The binder covered a patch of a nuclear transport factor 2 family protein from Actinomycetes. The patch comprised an exposed helix with both polar and nonpolar side chains, the loop leading out of it, and neighbouring strands joined by a turn bearing an aspartate.

Target sequence: MTHPAADRLADAINRHDLDALTACFAPGYATTFPAHPSRSFTGRDQVRSNWEKLFAAFPDIKATVTGVARTDDGVWAEWEFDGSGPDGARFHQRGVIVMVVEGELIARTRFYMEPVDAPQP

Starting binder: EKYKLSIEELREYFKNLVKRLKEEAKKRGLTEEEFKEFLQKNRPIDLVQYDLPDEFENKEEADKYWEEIFEKMKKLLEKFVEKVKEERQ

Backbone model:
């Protein structure tokens, strides 16, 4: 199950292509993080900046769209992000990104992403 | 005039931060596995991803920012060490 806007974003992330990644978003893009409101921002240049830091910290980071539910104005997409860094640092998250799509561009999102707990012994 | 971190410079700051934290963990008696657990529970990216400026007035201000991050992480490490030592009892 797929959605073109989510697939384009995942592909750009997986190629670590900051230009392609930024181009997935509308110029007036805005996002909120309902559980972490202080992380909210506007502008796709901030998306680029945030992902540049992730690519720097986790040179192997990858993104997977694990499920979608289409809506009238976009998609609710399940995502997994997984990357490793020096000395066992890990970025492993699962959750849902609610995406409003205008034309082919992501115009607004709400992020519900959470760190994945380490496996229990 | 402004100092903008390249992705390579940013990567080096992350590497150095983790290296310094590993040295501090060793001084405090953590095993390699315990340090890995610390990093999984206290991710440096969570402190910087939404806060790190795109540019600094100069390199010295960038170094100062990253020193502040190191100090914050070192405090988290000290708390983690206390917890580990209690669990060893």
């Amino acid at each position: 199950m797929t959605h073109p806007a989510a697939d384009r974003l995942a592909d750009a992330i997986n190629r670590h292509d900051l230009d392609a990644l930024t181009a997935c978003f509308a110029p007036g893009y805005a996002t909120t993080f309902p559980a972490h409101p202080s992380r909210s921002f506007t502008g796709r240049d901030q998306v680029r900046s945030n992902w540049e830091k992730l690519f720097a910290a986790f040179p192997d980071i990858k993104a997977t769209v694990t499920g979608v539910a289409r809506t009238d104005d976009g998609v609710w997409a399940e995502w997994e992000f997984d990357g490793s860094g020096p000395d066992g640092a890990r970025f492993h998250q699962r959750g849902v990104i609610v995406m409003v799509v205008e034309g082919e561009l992501i115009a607004r999102t709400r992020f519900y992403m959470e760190p994945v707990d380490a496996p229990q012994p | 005039e402004k100092y903008k971190l390249s992705i390579e410079e940013l990567r080096e700051y992350f590497k150095n931060l983790v290296k310094r934290l590993k040295e501090e963990a060793k001084k405090r008696g953590l095993t390699e596995e315990e340090f890995k657990e610390f990093l999984q529970k206290n991710r440096p990216i969570d402190l910087v991803q939404y806060d790190l400026p795109d540019e600094f007035e100069n390199k010295e201000e960038a170094d100062k920012y990253w020193e502040e991050i190191f100090e914050k992480m070192k405090k988290l490490l000290e708390k983690f060490v206390e917890k580990v030592k209690e669990e060893r009892q």

All structures were computed, and whether a substitution strengthened, weakened or maintained binding was likewise a prediction, not a measurement.

At the start, the binder's first helix ran from the target's A56 and A57 to its P86 and D87. The binder's second helix also reached D87, while its third helix and adjoining loops lay against target residues including N50, K53, L54 and F91. Each round was compared with the template, the best design up to that point, beginning with this one.

## Round 1: K19R, K36V and R43Q

Together, K19R, K36V and R43Q brought a large predicted loss. The first two were peripheral: in the first helix, R19 grazed the target's D87 where lysine had made no stable contact, and in the second, V36 brushed G88 where lysine had brushed both D87 and G88. The binder's loop residue R43 had lain against the target's F91 and P115. Glutamine kept P115 and hydrogen-bonded to the backbone of H92, but left F91.

The binder also shifted, and its R11 lost a hydrogen bond to the target's F55 backbone. New contacts for binder F14 and V18 evidently did not compensate, though no single substitution could be blamed.

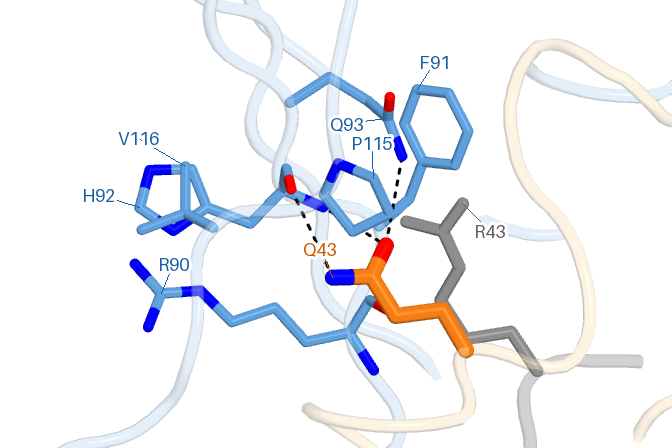
R43Q near the target's F91, H92 and P115, with the old side chain gray, the new one orange and target residues blue. Only one of the repeated predictions is pictured each time, with dashes for its possible hydrogen bonds; the discussion ignores those that don't recur across predictions.

## Round 2: R11I, R43I and Q49L

A predicted loss followed R11I, R43I and Q49L. In the first helix, R11 had hydrogen-bonded to the backbone of the target's F55 and A56 and rested on A56 and P59. Isoleucine, whose side chain cannot form hydrogen bonds, simply sat against A56 and A57. Binder I43 had no lasting partner, and L49 in the third helix kept the target's L54 while trading N50 for F58. The pose moved as well. Taken together, these hydrophobic side chains seemed poor replacements for longer, polar ones.

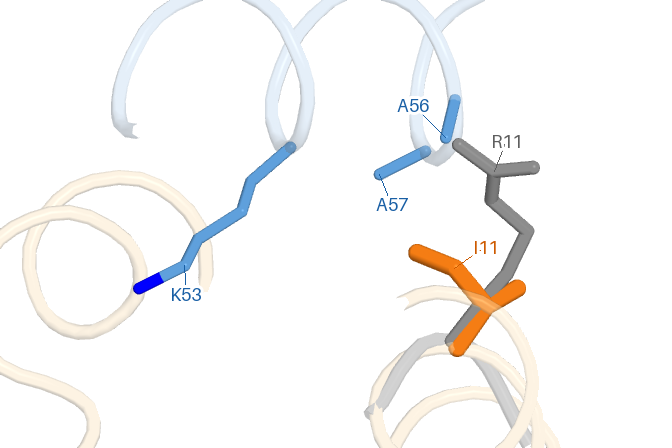
R11I beside the target's K53, A56 and A57, with the old binder laid onto the new pose.

## Round 3: R43I

On its own, R43I gave a predicted loss. The arginine's packing against the target's F91 and P115 disappeared, and isoleucine put nothing in its place. Farther off, binder R11 lost the target's F55 backbone and P59, although binder D46 gained a salt bridge to target R39. Arginine can lay a long chain across an aromatic ring while keeping its charged tip in water, and a short, branched residue probably lacked that reach.

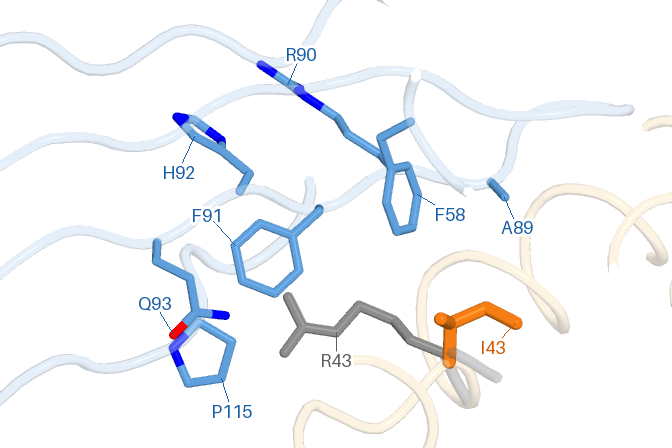
R43I with the target's F91, P115 and neighbouring residues.

## Round 4: R11L, V18D and K22G

The combination of R11L, V18D and K22G, all in the first helix, produced a large predicted loss. The complex could not be modelled reliably, leaving only the old contacts to reason from. Leucine could not supply R11's hydrogen bonds. V18 had packed against the target's P86 and D87, so aspartate there would bring like charges together. Glycine removed K22's salt bridge to D87 and tends to destabilize helices. Any of these could have contributed.

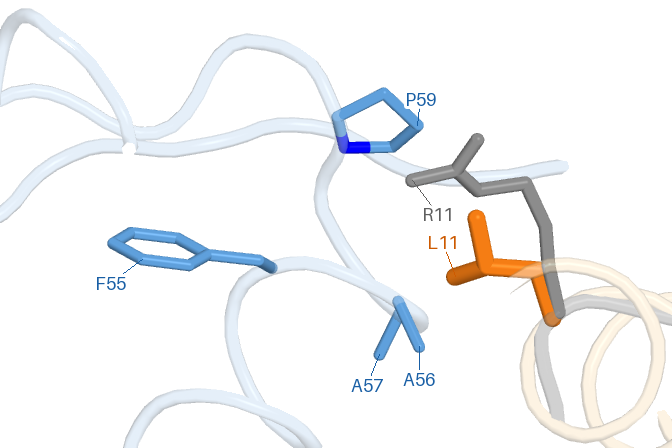
R11L near the target's F55, A56, A57 and P59, with the variant laid onto the earlier design's pose.

## Round 5: R20K

R20K left predicted binding essentially unchanged. Neither side chain at this first-helix position held a contact with the target, and the positive charge was preserved, so a neutral result was reasonable. The starting design remained the template.

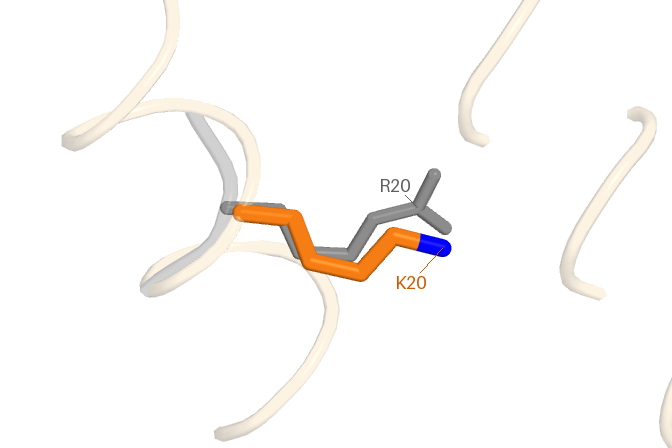
R20K, with no target residue near enough to be drawn.

## Round 6: L10T, K15A and K22R

With L10T, K15A and K22R came a large predicted gain. All lay in the first helix. L10 had touched the target's K53 and A56, whereas the smaller threonine touched only A56. K15 had merely skimmed the target's P86, but alanine packed against it. R22 kept the lysine's packing and salt bridge with target D87 and added a hydrogen bond to its backbone.

Binder F14 now also reached the target's F58 and P86, and D46 paired with target R39, while Y50 gave up target F33 and N50. Smaller side chains may have let the helix settle more snugly, but the credit belonged to the set. This design became the template.

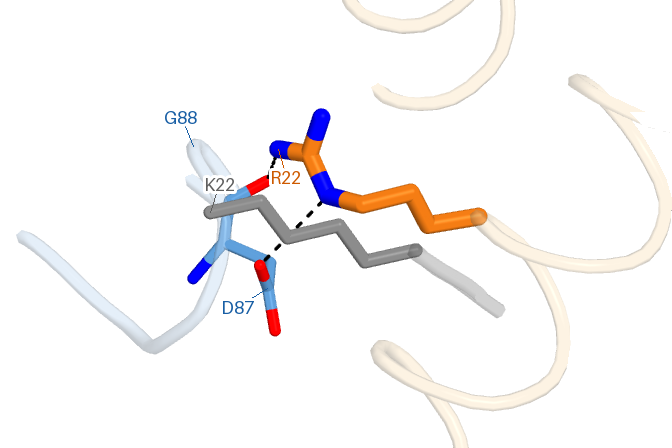
K22R beside the target's D87 and G88.

## Round 7: I7M

Predicted binding held about level with I7M. Near the start of the first helix, isoleucine had rested on the target's A56, and the more flexible methionine extended to F55 as well. The position apparently accepted either hydrophobic side chain, with no clear reward for the extra reach, and the template kept I7.

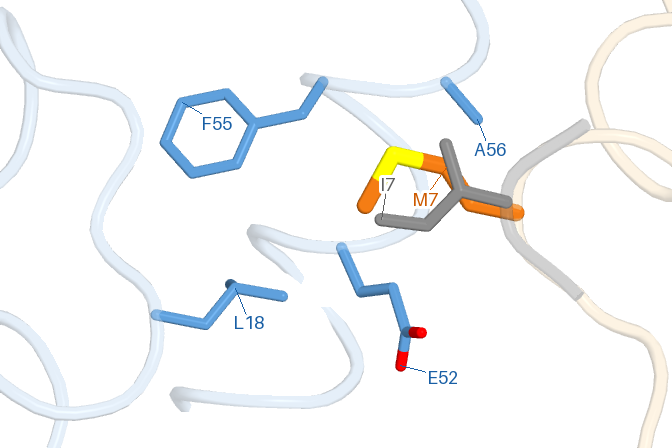
I7M near the target's E52, F55 and A56.

## Round 8: L5T, R11Y and A15I

L5T, R11Y and A15I led to a large predicted loss. No dependable pose emerged. L5, in the loop before the first helix, had not been a steady part of the interface. A rigid tyrosine ring would struggle to reproduce R11's hydrogen bonds to the target backbone, and isoleucine might have crowded the target's P86 where A15 had fitted. These possibilities could not be separated.

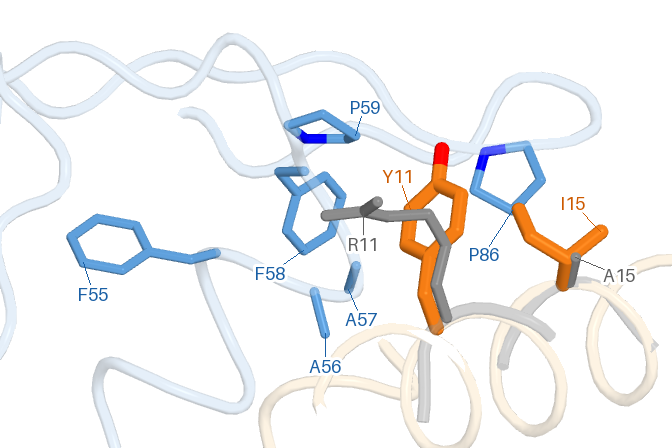
R11Y and A15I near the target's F55 to P59 and P86, with the variant laid onto the earlier design's pose.

## Round 9: P53K

The single substitution P53K caused a large predicted loss. The binder's proline, in the loop after the third helix, had made only glancing contact with the target's K53, yet without it the binder could not be placed with confidence. Charge repulsion was possible, but so was a structural cause. Proline restricts the backbone and may have shaped the loop that presented binder D54 to the target's S49 and K53.

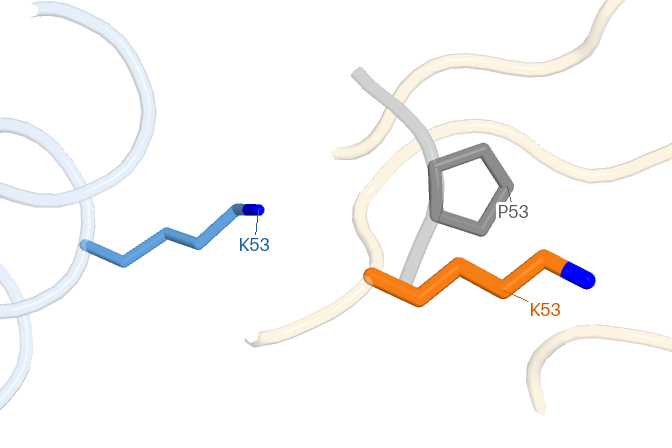
The binder's P53K substitution beside the target's K53.

## Round 10: L39M

Despite its conservative chemistry, L39M resulted in a large predicted loss. From the second helix, leucine had packed against the target's A89, a contact that methionine did not maintain. Hydrogen bonds from binder R11 and Q49 to the backbone of target F55 and N50 also vanished. Leucine's compact, branched shape may have helped position the binder as a whole.

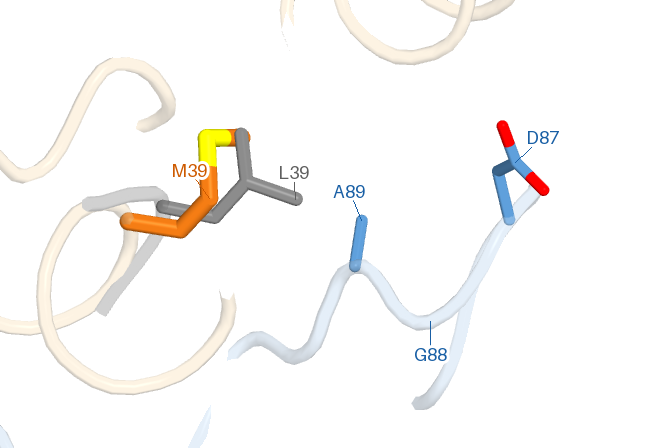
L39M near the target's D87, G88 and A89.

## Round 11: R43L

For R43L, the outcome was a large predicted loss. The template's arginine had lain on the target's F91, and the leucine variant yielded no trustworthy pose. As with isoleucine in round 3, a shorter hydrophobic residue did not stand in for arginine, suggesting that this loop position needed its length, its polar tip or both.

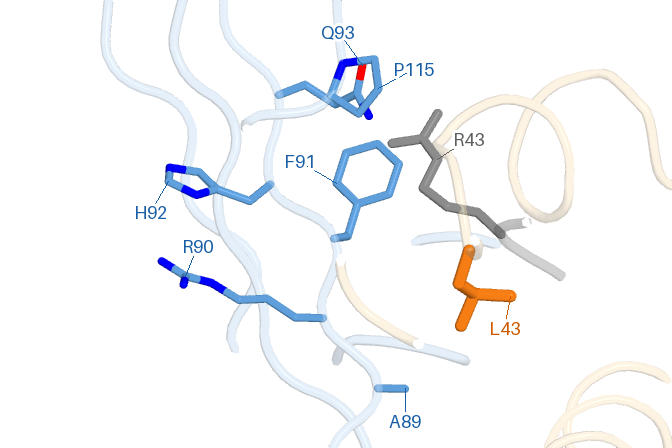
R43L with the target's F91, P115 and surrounding residues.

## Round 12: F14A, Y50T and D54E

A large predicted loss accompanied F14A, Y50T and D54E. The variant's placement was too uncertain to show new contacts. In the template, the first helix's F14 had packed among the target's A57, F58, P86 and A89, a nonpolar area that alanine could hardly fill. Y50 in the third helix had leaned on target R39, and threonine offered no ring to do so. Loop residue D54 had hydrogen-bonded to target S49 and formed a salt bridge with K53, and glutamate kept the charge but lengthened the side chain. Removing F14 was a plausible cause, though it was never tested alone.

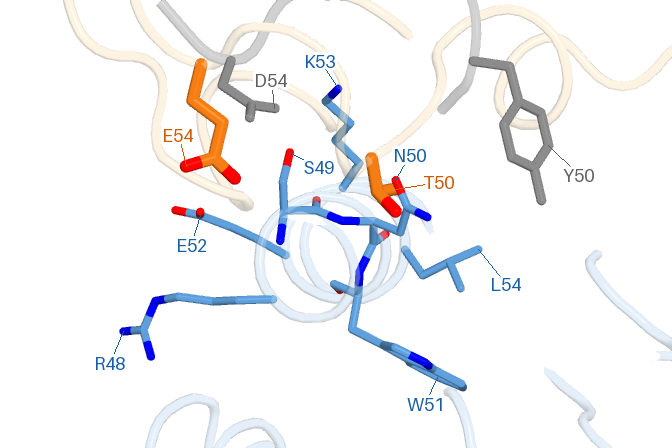
D54E and Y50T near the target's S49, N50 and K53, with the variant laid onto the earlier design's pose.

## Round 13: I7T, Q49H and Y50A

Combining I7T, Q49H and Y50A meant a predicted loss. T7 still touched the target's A56. H49 preserved the glutamine's hydrogen bond to the target's N50 backbone and its packing on L54, and added packing on N50 and K53. Alanine, however, lost Y50's contact with target R39. Aromatic rings pair well with arginine, so this was the most visible cost, although the other substitutions may have shared in the result.

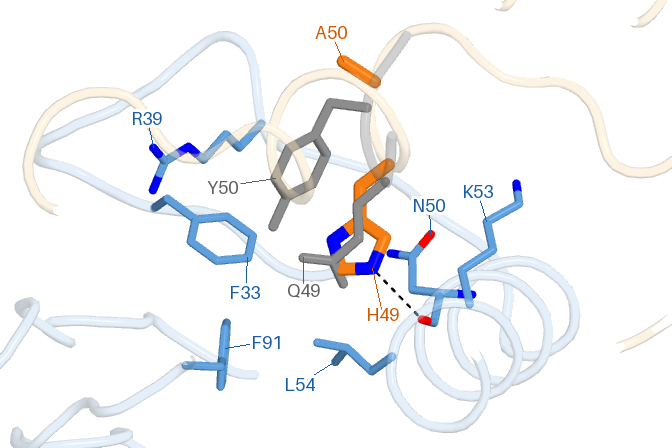
Q49H and Y50A near the target's R39, N50, K53 and L54.

## Round 14: P53Q

P53Q registered as a large predicted loss. Like proline, glutamine scarcely met the target's K53, so local contacts did not explain it. Elsewhere, binder R11 left the target's P59 and F14 left F58 and P86, while new contacts formed with target F33, K53 and R90. Since uncharged glutamine and charged lysine both fared badly, proline's backbone constraint was a likelier explanation than repulsion alone.

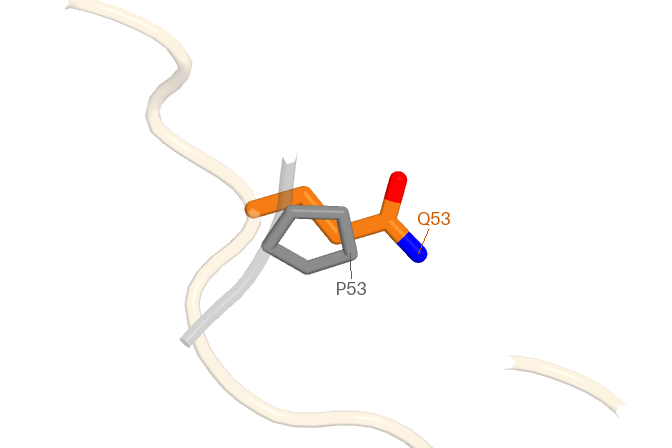
The binder's P53Q substitution, with no target residue close enough to be drawn.

## Round 15: R22H

R22H delivered a predicted gain. In the first helix, arginine had engaged the target's D87 through packing, a salt bridge and a hydrogen bond to its backbone. Histidine simply hydrogen-bonded to D87. The contacts alone did not account for the improvement, though a less flexible side chain may have cost less to hold in place. A salt bridge appeared dispensable here, and H22 entered the template.

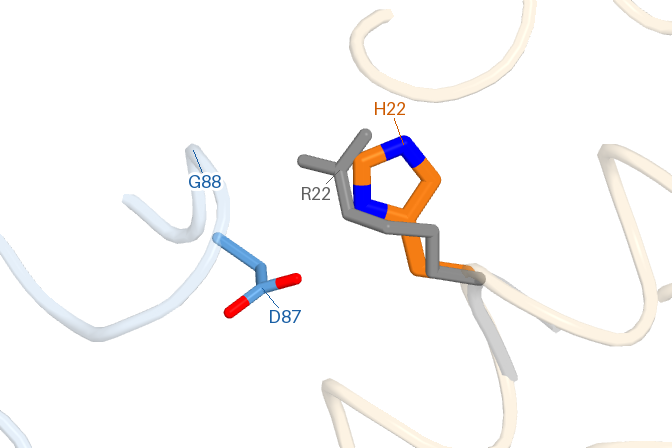
R22H beside the target's D87 and G88.

## Round 16: R11M, L39N and Y50R

The set of R11M, L39N and Y50R incurred a large predicted loss. It gave no reliable model of the complex. Methionine could not replace R11's hydrogen bond to the target's A56 backbone, asparagine put a polar group where L39 had packed on target A89, and arginine brought a positive charge to where Y50 had met target R39. Each was a plausible liability.

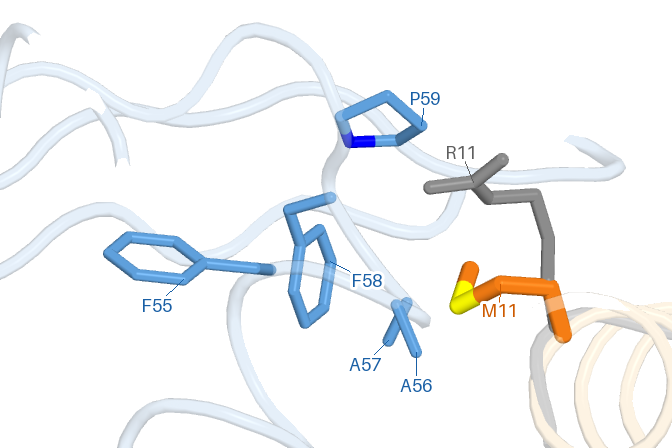
R11M near the target's F55 to P59, with the variant laid onto the earlier design's pose.

## The resulting design and the target's preferences

The best design came from round 15 and differed from the start by L10T, K15A and K22H. It showed a large predicted gain over the start and a confidently modelled interface.

Final binder: EKYKLSIEETREYFANLVKRLHEEAKKRGLTEEEFKEFLQKNRPIDLVQYDLPDEFENKEEADKYWEEIFEKMKKLLEKFVEKVKEERQ

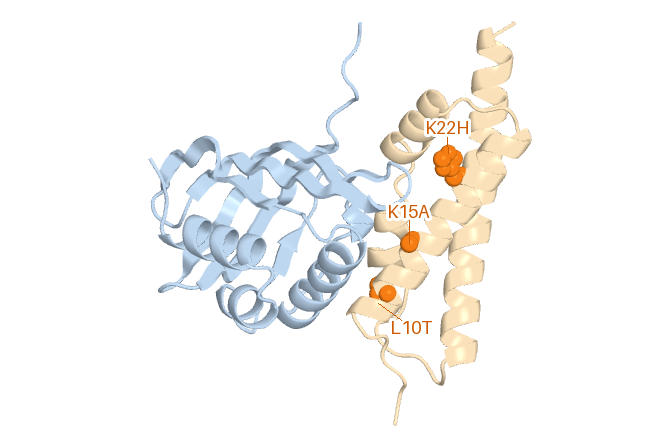
The whole final complex, with the target pale blue, the binder pale orange and side chains that differ from the start as orange spheres.

Along the binder's first helix, the predictions favored isoleucine or methionine at 7, small residues at 10 and 15, and a hydrogen-bonding partner for target D87 at 22, where histidine did best. T10 and A15 were supported only as part of a group. R11 bonded to the target's A56 backbone, F14 covered its A57, F58 and P86, and V18 rested on P86. Every variant replacing one of these three fared worse, though always with other substitutions present.

Single substitutions argued most directly for keeping binder L39 against target A89, R43 against target F91, and P53 in its loop. Less direct evidence favored the binder's Q49 at target N50, an aromatic Y50 on target R39, and an acidic D54 at target S49 and K53. Binder I45, never varied, supplied hydrophobic packing on target L54, F58 and F91. Overall, the predictions weighed against exchanging the interface arginines for hydrophobic residues, stripping away the aromatic rings, or replacing the loop proline merely because it made little contact.